A minibinder against a PTS EIIB type-3 domain

The surface this binder covered, on a PTS EIIB type-3 domain-containing protein from Bacillota, was formed by several helices and their adjoining loops. It combined small polar side chains and accessible backbone with hydrophobic patches and a few charges. All structures and outcomes described here were computed, and none was measured.

Target sequence: MKILILCATGTSSNIVVESVKKAVGDLNIKIAAKGIEEIEDNVESCDLILLGPQIKYKLETVQKVVEDKNIPVGIIDSMDYGLCRGEEILNKAIQLISLFKGE

Starting sequence of the 80-residue binder, which met the target with its second and third helices: SEQRPRRRAADLAAEVEAEEIDEDEALQLFFALWDQFIQEGIDGAPRPPSDDEKIEIHKAVFRAFFPGFEEMMRIVEAQQ

Modelled complex:
Amino acid sequence: MKILILCATGTSSNIVVESVKKAVGDLNIKIAAKGIEEIEDNVESCDLILLGPQIKYKLETVQKVVEDKNIPVGIIDSMDYGLCRGEEILNKAIQLISLFKGE
Amino acid sequence: SEQRPRRRAADLAAEVEAEEIDEDEALQLFFALWDQFIQEGIDGAPRPPSDDEKIEIHKAVFRAFFPGFEEMMRIVEAQQ
């Protein structure tokens, strides 16, 4: 399972991404954090794309880039991002992947 | 060489209400301003903060900005 987080700019995103990685622990889940301009090079074998709330306005752009790849796109909740809730972000991400697969 | 005033969370809500910027632009600027204050808090520390101290700075800045964020979102939703 691979989750691509698009918001890898600035100090706040690094802190939030590390909290998600800590929540992964021993689970077989790969977390990648990239800027939106790197999306095409990083979507291979990606099960979910998450946007940070600061780039929520890019949702349609991202959806168009992956339109033919059958990859769900979600947005990290602003409260989870602000309060650094890595476990909640991960749990919601797993739920989105499960719903997209029809489980 | 004019110096541009820095925006505050409350200023963003007023700009959205006055229709000076759109919702997406306001969200982008709010989180950029938030990230700037986190970095300033880290840079201004008397010693380099630990990972746990960075998390606390992150949360403290968010709490300080949260009333402005809530007001901005109320204005945005009322315009939808």

The first mutant had valine in place of Asp24 and arginine in place of Lys59, and it outperformed the start in silico. In helix 2, valine lay against target Tyr57 as aspartate had. In helix 3, arginine kept lysine's contact with target Leu83 and added hydrogen bonds to the backbone of Leu83 and Cys84, a job that suits its guanidinium group. Those bonds may explain the gain, although neither change was tested alone. This became the parent sequence, the base for further changes.

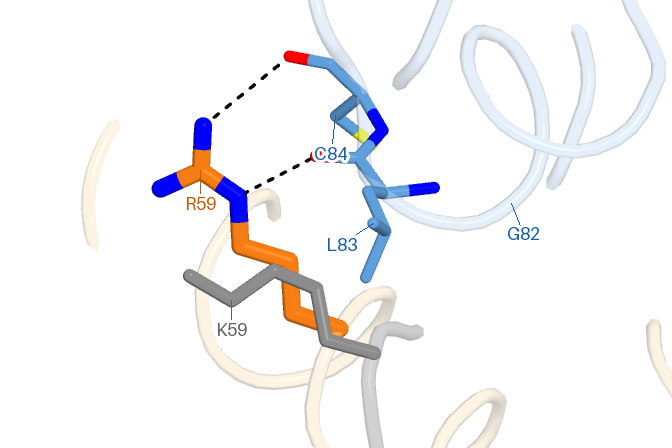
Arginine in place of Lys59 near target Gly82, Leu83 and Cys84, with the old side chain gray, the new one orange and target residues blue. Dashes in these pictures mark polar contacts in a single prediction; the text counts only contacts that most of the models share.

Tyrosine in place of Leu27, with tryptophan in place of Phe66, was predicted to be neutral. The tyrosine hydrogen-bonded to the backbone of target Pro53 and reached Lys56, while tryptophan took over the contact with target Met79. Binder Phe69, however, lost touch with target Ser78. Neither change was kept.

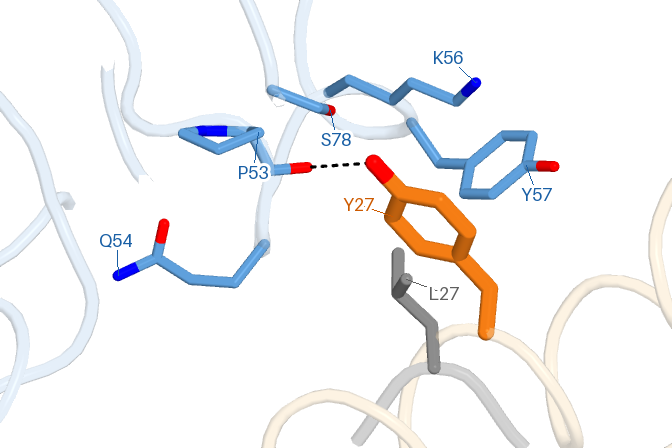
Tyrosine in place of Leu27 near target Pro53, Gln54, Lys56 and Tyr57.

A mutant with arginine in place of Lys54 and glutamine in place of His58 scored about level with the parent sequence, which was retained. Arginine rested on target Ile15 as lysine had. Glutamine stayed against target Ser12, Ile15 and Cys84, giving up histidine's hydrogen bonds to Ser12 and the Gly82 backbone for one to the Tyr81 backbone. A polar side chain of similar length could apparently serve here.

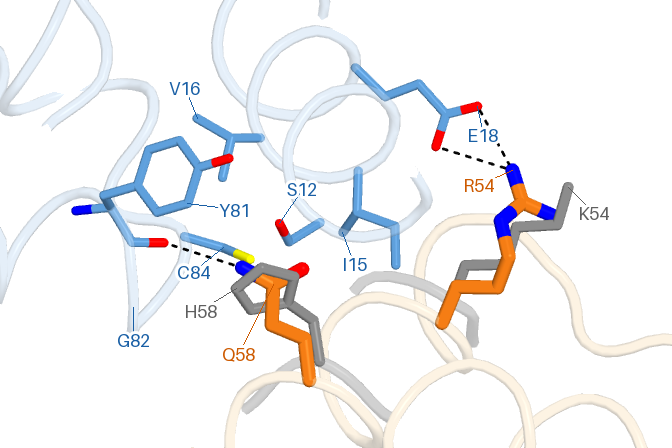
Glutamine in place of His58 and arginine in place of Lys54 near target Ser12, Ile15, Tyr81 and Cys84.

Valine in place of Arg59 and asparagine in place of Phe69 were predicted to be tolerated, with no gain, and were not carried forward. Arginine's backbone hydrogen bonds disappeared, as did phenylalanine's contact with target Ser78. New hydrogen bonds from binder Glu77 to target Lys56 and Ser78 may have compensated.

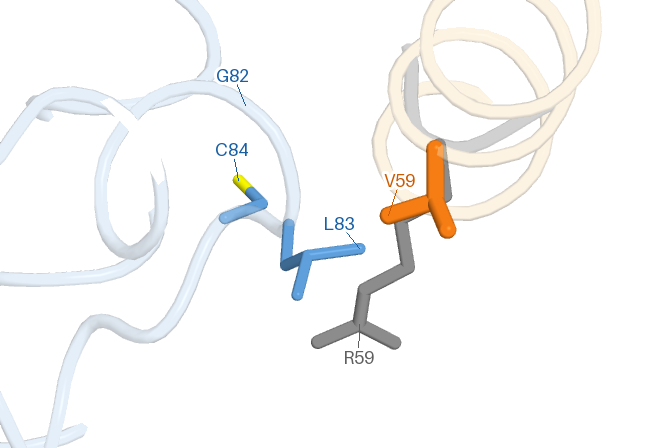
Valine in place of Arg59 near target Gly82, Leu83 and Cys84.

With glutamine in place of Trp34 and methionine in place of Ile55, the binder came out ahead in the prediction. Tryptophan had covered target Tyr81 and Gly82, whereas glutamine only grazed Ser12. The longer, flexible methionine kept isoleucine's contacts with target Ser19 and Cys84 and extended to Ile15 and Glu18. That wider reach is a plausible cause, though the credit cannot be divided. Both changes entered the parent sequence.

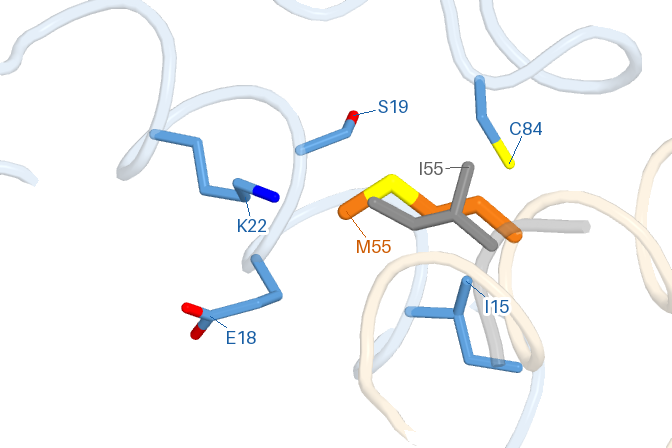
Methionine in place of Ile55 near target Ile15, Glu18, Ser19 and Cys84.

The next mutant combined aspartate in place of Val24, alanine in place of Asp51 and alanine in place of Glu77, and it scored far above the parent sequence. Binder Asp51 had sat close to target Glu18, so alanine probably relieved a repulsion between like charges. Position 24 still lay on target Tyr57, and position 77 had no persistent contact before or after. Elsewhere, binder Glu23 gained a salt bridge to target Lys56. All three changes were kept, their separate contributions unknown.

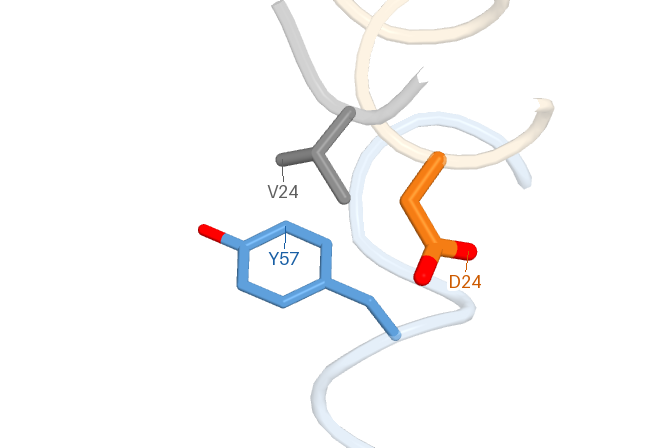
Aspartate in place of Val24 beside target Tyr57.

Threonine in place of Arg59, with asparagine in place of Phe62, was predicted to be severely damaging and was dropped. Phenylalanine had covered target Met79, Gly82 and Leu83, next to arginine's backbone hydrogen bonds. The mutant could not be placed reliably on the target, perhaps because short polar side chains left this largely hydrophobic patch without a partner.

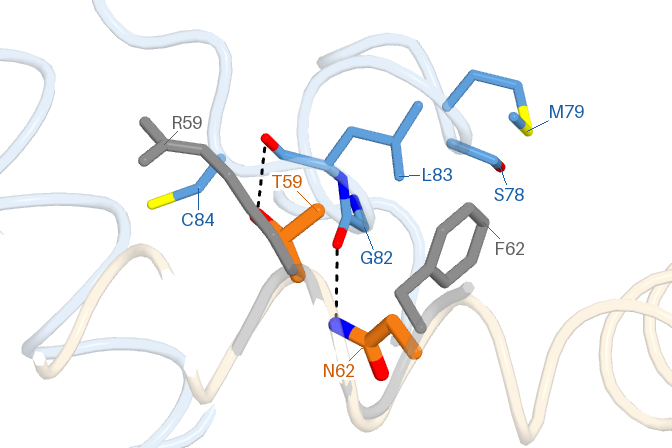
Asparagine in place of Phe62 and threonine in place of Arg59, with target Met79, Gly82, Leu83 and Cys84.

Given methionine in place of Leu27 and asparagine in place of Asp35, the binder underperformed badly in silico, so the parent sequence stood. Position 27 remained marginal, and asparagine still hydrogen-bonded to the backbone of target Thr11 and Ser12, so the contacts explained little. One possibility is that these backbone amides prefer a charged carboxylate to a neutral amide.

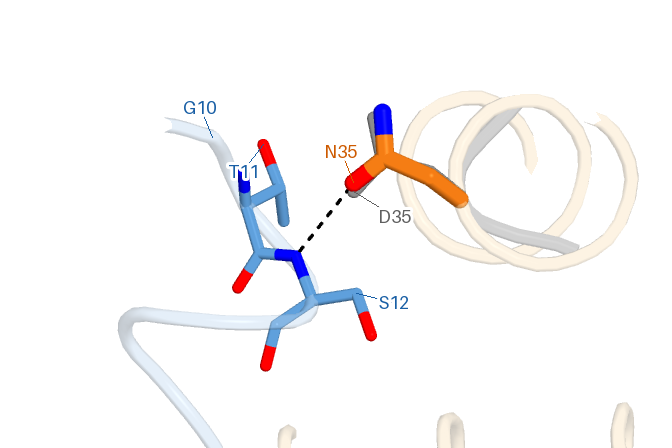
Asparagine in place of Asp35 near target Gly10, Thr11 and Ser12.

Arginine in place of Glu15, methionine in place of Phe65 and arginine in place of Phe66 together came out far behind in the prediction and were set aside. The binder sat differently, with Arg66 on target Leu83 where phenylalanine had touched Met79. Positions 15 and 65 made no lasting contact in either design. Replacing a hydrophobic contact with a charge may have unsettled the interface.

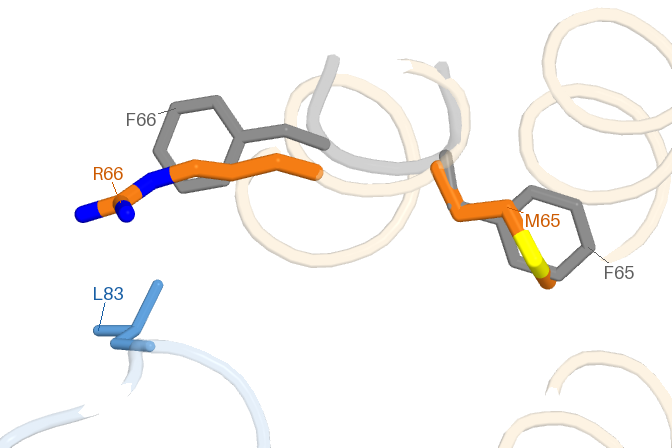
Arginine in place of Phe66 and methionine in place of Phe65, with target Leu83 and the old binder superimposed on the new pose.

Phenylalanine in place of His58, on its own, scored far below the parent sequence and was not kept. Histidine had nestled among target Ser12, Ile15, Val16, Gly82 and Cys84, hydrogen-bonding to Ser12 and the Gly82 backbone. Phenylalanine is larger and has no ring nitrogens to make those bonds, which probably explains why no dependable complex emerged.

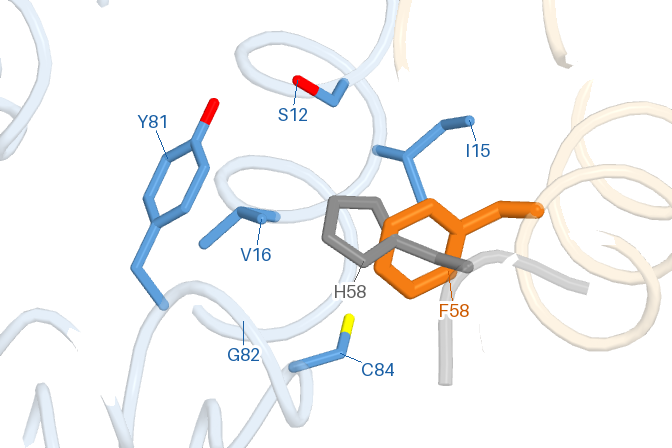
Phenylalanine in place of His58, with target Ser12, Ile15, Val16 and Gly82.

The pairing of alanine in place of Glu23 with methionine in place of Gln28 was predicted to be strongly deleterious. Alanine removed the salt bridge to target Lys56, and methionine only brushed target Gln54 and Tyr57, where glutamine had rested on the tyrosine. Either loss from helix 2 could have mattered, and both changes were discarded.

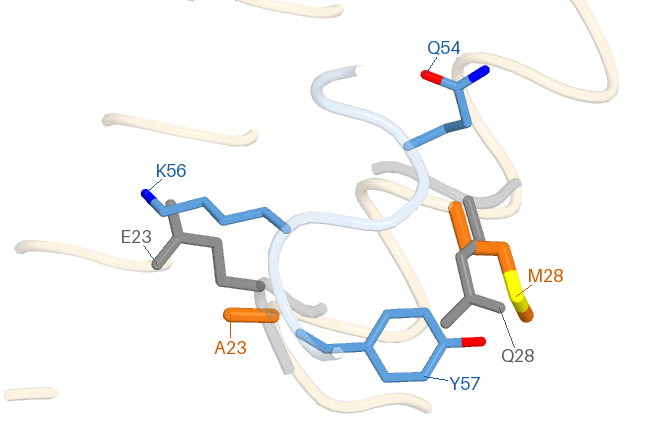
Methionine in place of Gln28 and alanine in place of Glu23 near target Gln54, Lys56 and Tyr57.

A mutant carrying glutamine in place of Asp52 and threonine in place of Phe62 greatly underperformed in silico and went no further. Aspartate's salt bridge to target Lys22 became a hydrogen bond. Threonine bonded to the backbone of target Gly82 but did not reach Met79. The new bonds apparently could not replace a charge pair and an aromatic ring.

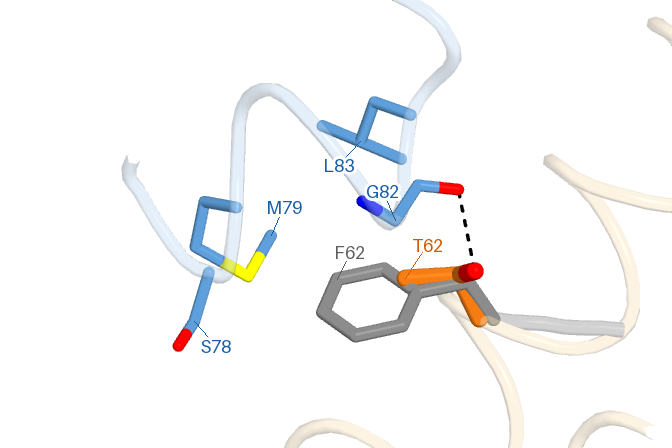
Threonine in place of Phe62 near target Met79, Gly82 and Leu83.

Tyrosine in place of Leu27, now with valine in place of Ile42, came out far behind in the prediction, leaving the parent sequence unchanged. This time tyrosine found no stable contact, while position 42 stayed at the fringe near target Thr11. Binder Phe31 and Phe69 both lost target Ser78. Since tyrosine had been tolerated earlier, the cause may lie in its altered surroundings or in the valine.

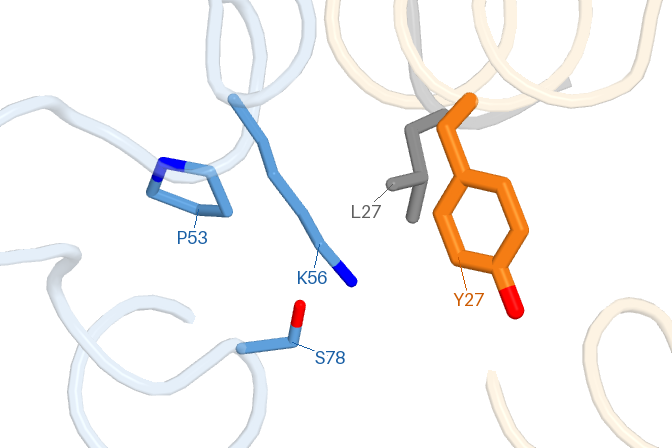
Tyrosine in place of Leu27, with target Pro53, Lys56 and Ser78.

Histidine in place of Asp35 and tyrosine in place of His58 were predicted to be highly damaging and were rejected. The model gave no trustworthy arrangement of the two proteins. Both original residues had hydrogen-bonded at target Ser12, and bulkier rings probably fitted poorly in that polar site.

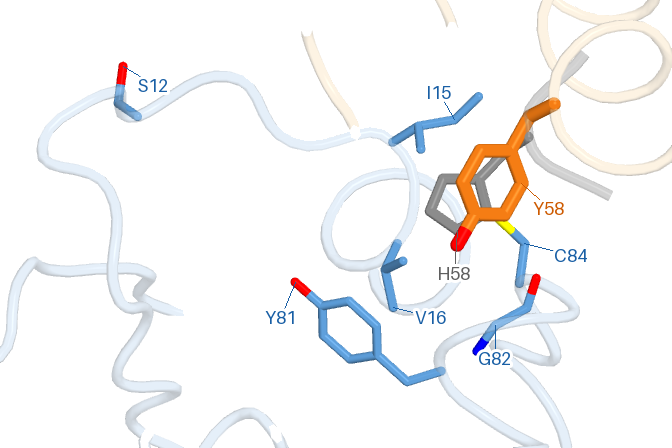
Tyrosine in place of His58, with target Ser12, Ile15, Val16 and Gly82.

With tyrosine in place of Asp52 and histidine in place of Phe69, the binder scored far below the parent sequence, and neither change was adopted. Tyrosine gave up the salt bridge to target Lys22, and position 69 moved from target Ser78 to Met79. The bridge from binder Glu23 to target Lys56 also vanished, so lost charge pairing may have contributed.

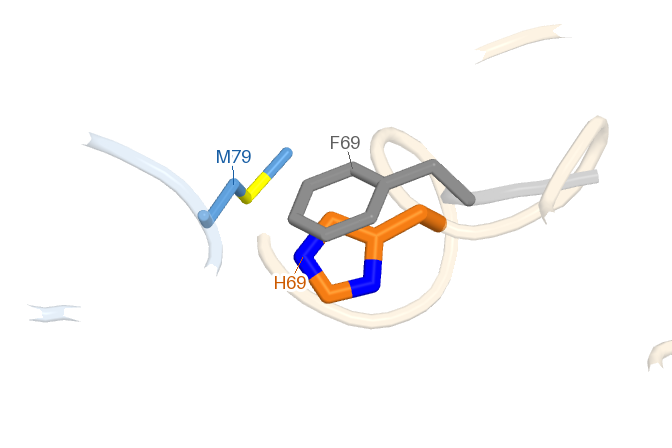
Histidine in place of Phe69 near target Met79, with the old binder superimposed on the new pose.

Aspartate in place of Glu23, with lysine in place of Arg59, was predicted to be strongly deleterious and was dropped. Both charges were conserved, yet the shorter aspartate did not reach target Lys56, and lysine touched target Leu83 without arginine's backbone hydrogen bonds. Length and geometry seemed to matter as well as charge.

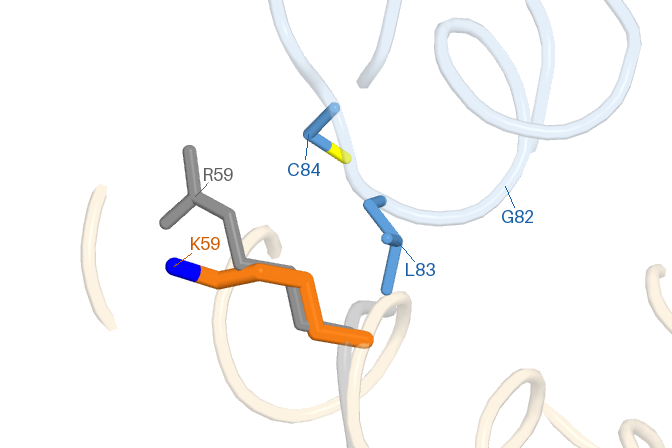
Lysine in place of Arg59 near target Gly82, Leu83 and Cys84.

Methionine in place of Phe31 and phenylalanine in place of Asp35 underperformed by a wide margin in silico, and the parent sequence stood. Binder Phe31 had spanned target Pro53, Gln54, Ser78 and Tyr81, and a phenyl ring at 35 cannot make aspartate's hydrogen bonds. The mutant's position was too uncertain to show which loss counted more.

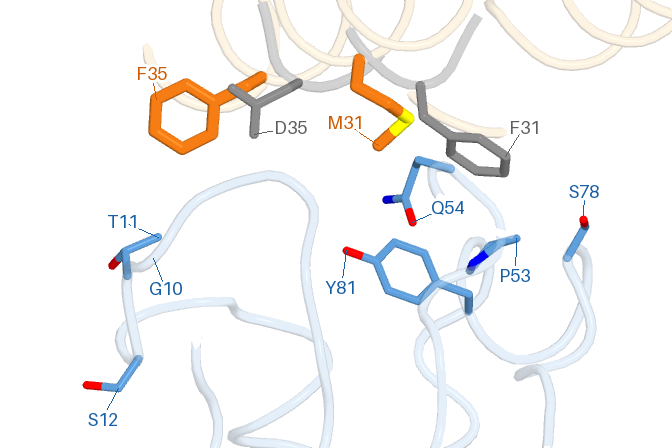
Methionine in place of Phe31 and phenylalanine in place of Asp35, with target Thr11, Ser12, Pro53 and Gln54.

Methionine in place of Phe65, this time alone, was predicted to be beneficial and was kept. Neither side chain consistently touched the target, so the effect was presumably indirect. Binder Gln34 gained a hydrogen bond to the backbone of target Gly82, binder Asp35 gained one to the side chain of target Ser12 as binder His58 lost its own, and binder Gln39 settled against target Thr11. By inference, the earlier mutant containing this methionine had suffered from one or both of its new arginines.

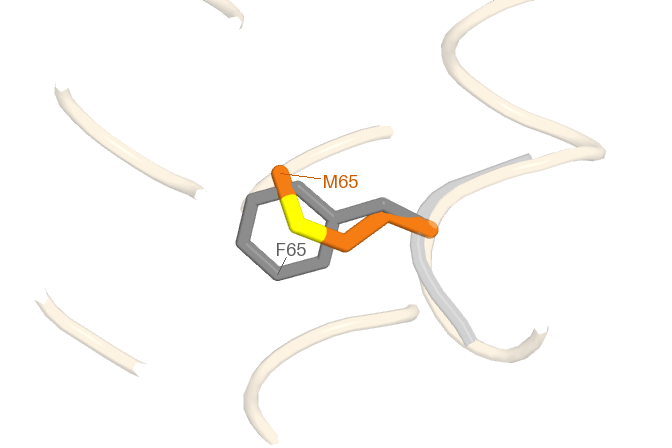
Methionine in place of Phe65, with no target residue close enough to be drawn.

That mutant was the best design overall and came out far ahead of the start in the prediction. It differed from the start by Gln34, Ala51, Met55, Arg59, Met65 and Ala77.

Final sequence: SEQRPRRRAADLAAEVEAEEIDEDEALQLFFALQDQFIQEGIDGAPRPPSADEKMEIHRAVFRAMFPGFEEMMRIVAAQQ

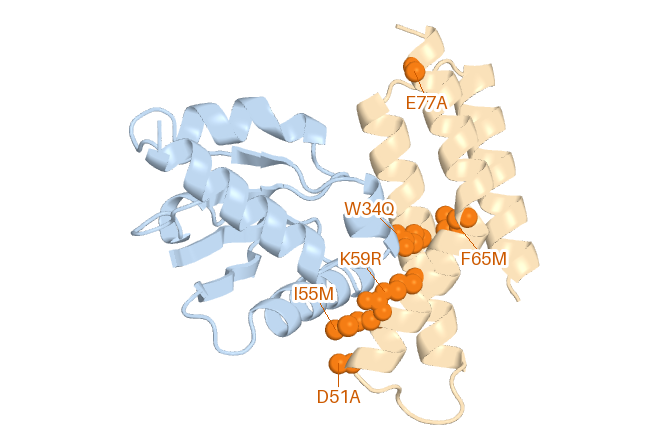
The whole final complex, with the target pale blue, the binder pale orange and side chains that differ from the start as orange spheres.

Taken together, the predictions favored a polar center, with aspartate at binder position 35 against the backbone of target Thr11 and Ser12, and histidine at 58, where glutamine was also tolerated. Around it they favored hydrophobic cover: binder Phe31 on target Pro53 and Gln54, binder Met55 along the target helix bearing Ile15, and binder Phe62 and Phe66 over the patch around target Met79. At the edges they favored binder Glu23 and Asp52 opposite target Lys56 and Lys22, and binder Arg59 at the backbone of target Leu83 and Cys84, although valine was tolerated there in one mutant. Most of these preferences were inferred from combined changes. The predictions argued against phenylalanine or tyrosine at 58, losing the carboxylate at 35, small polar residues at 62, shortening or neutralizing the acids that met the target's lysines, and placing an acid beside target Glu18.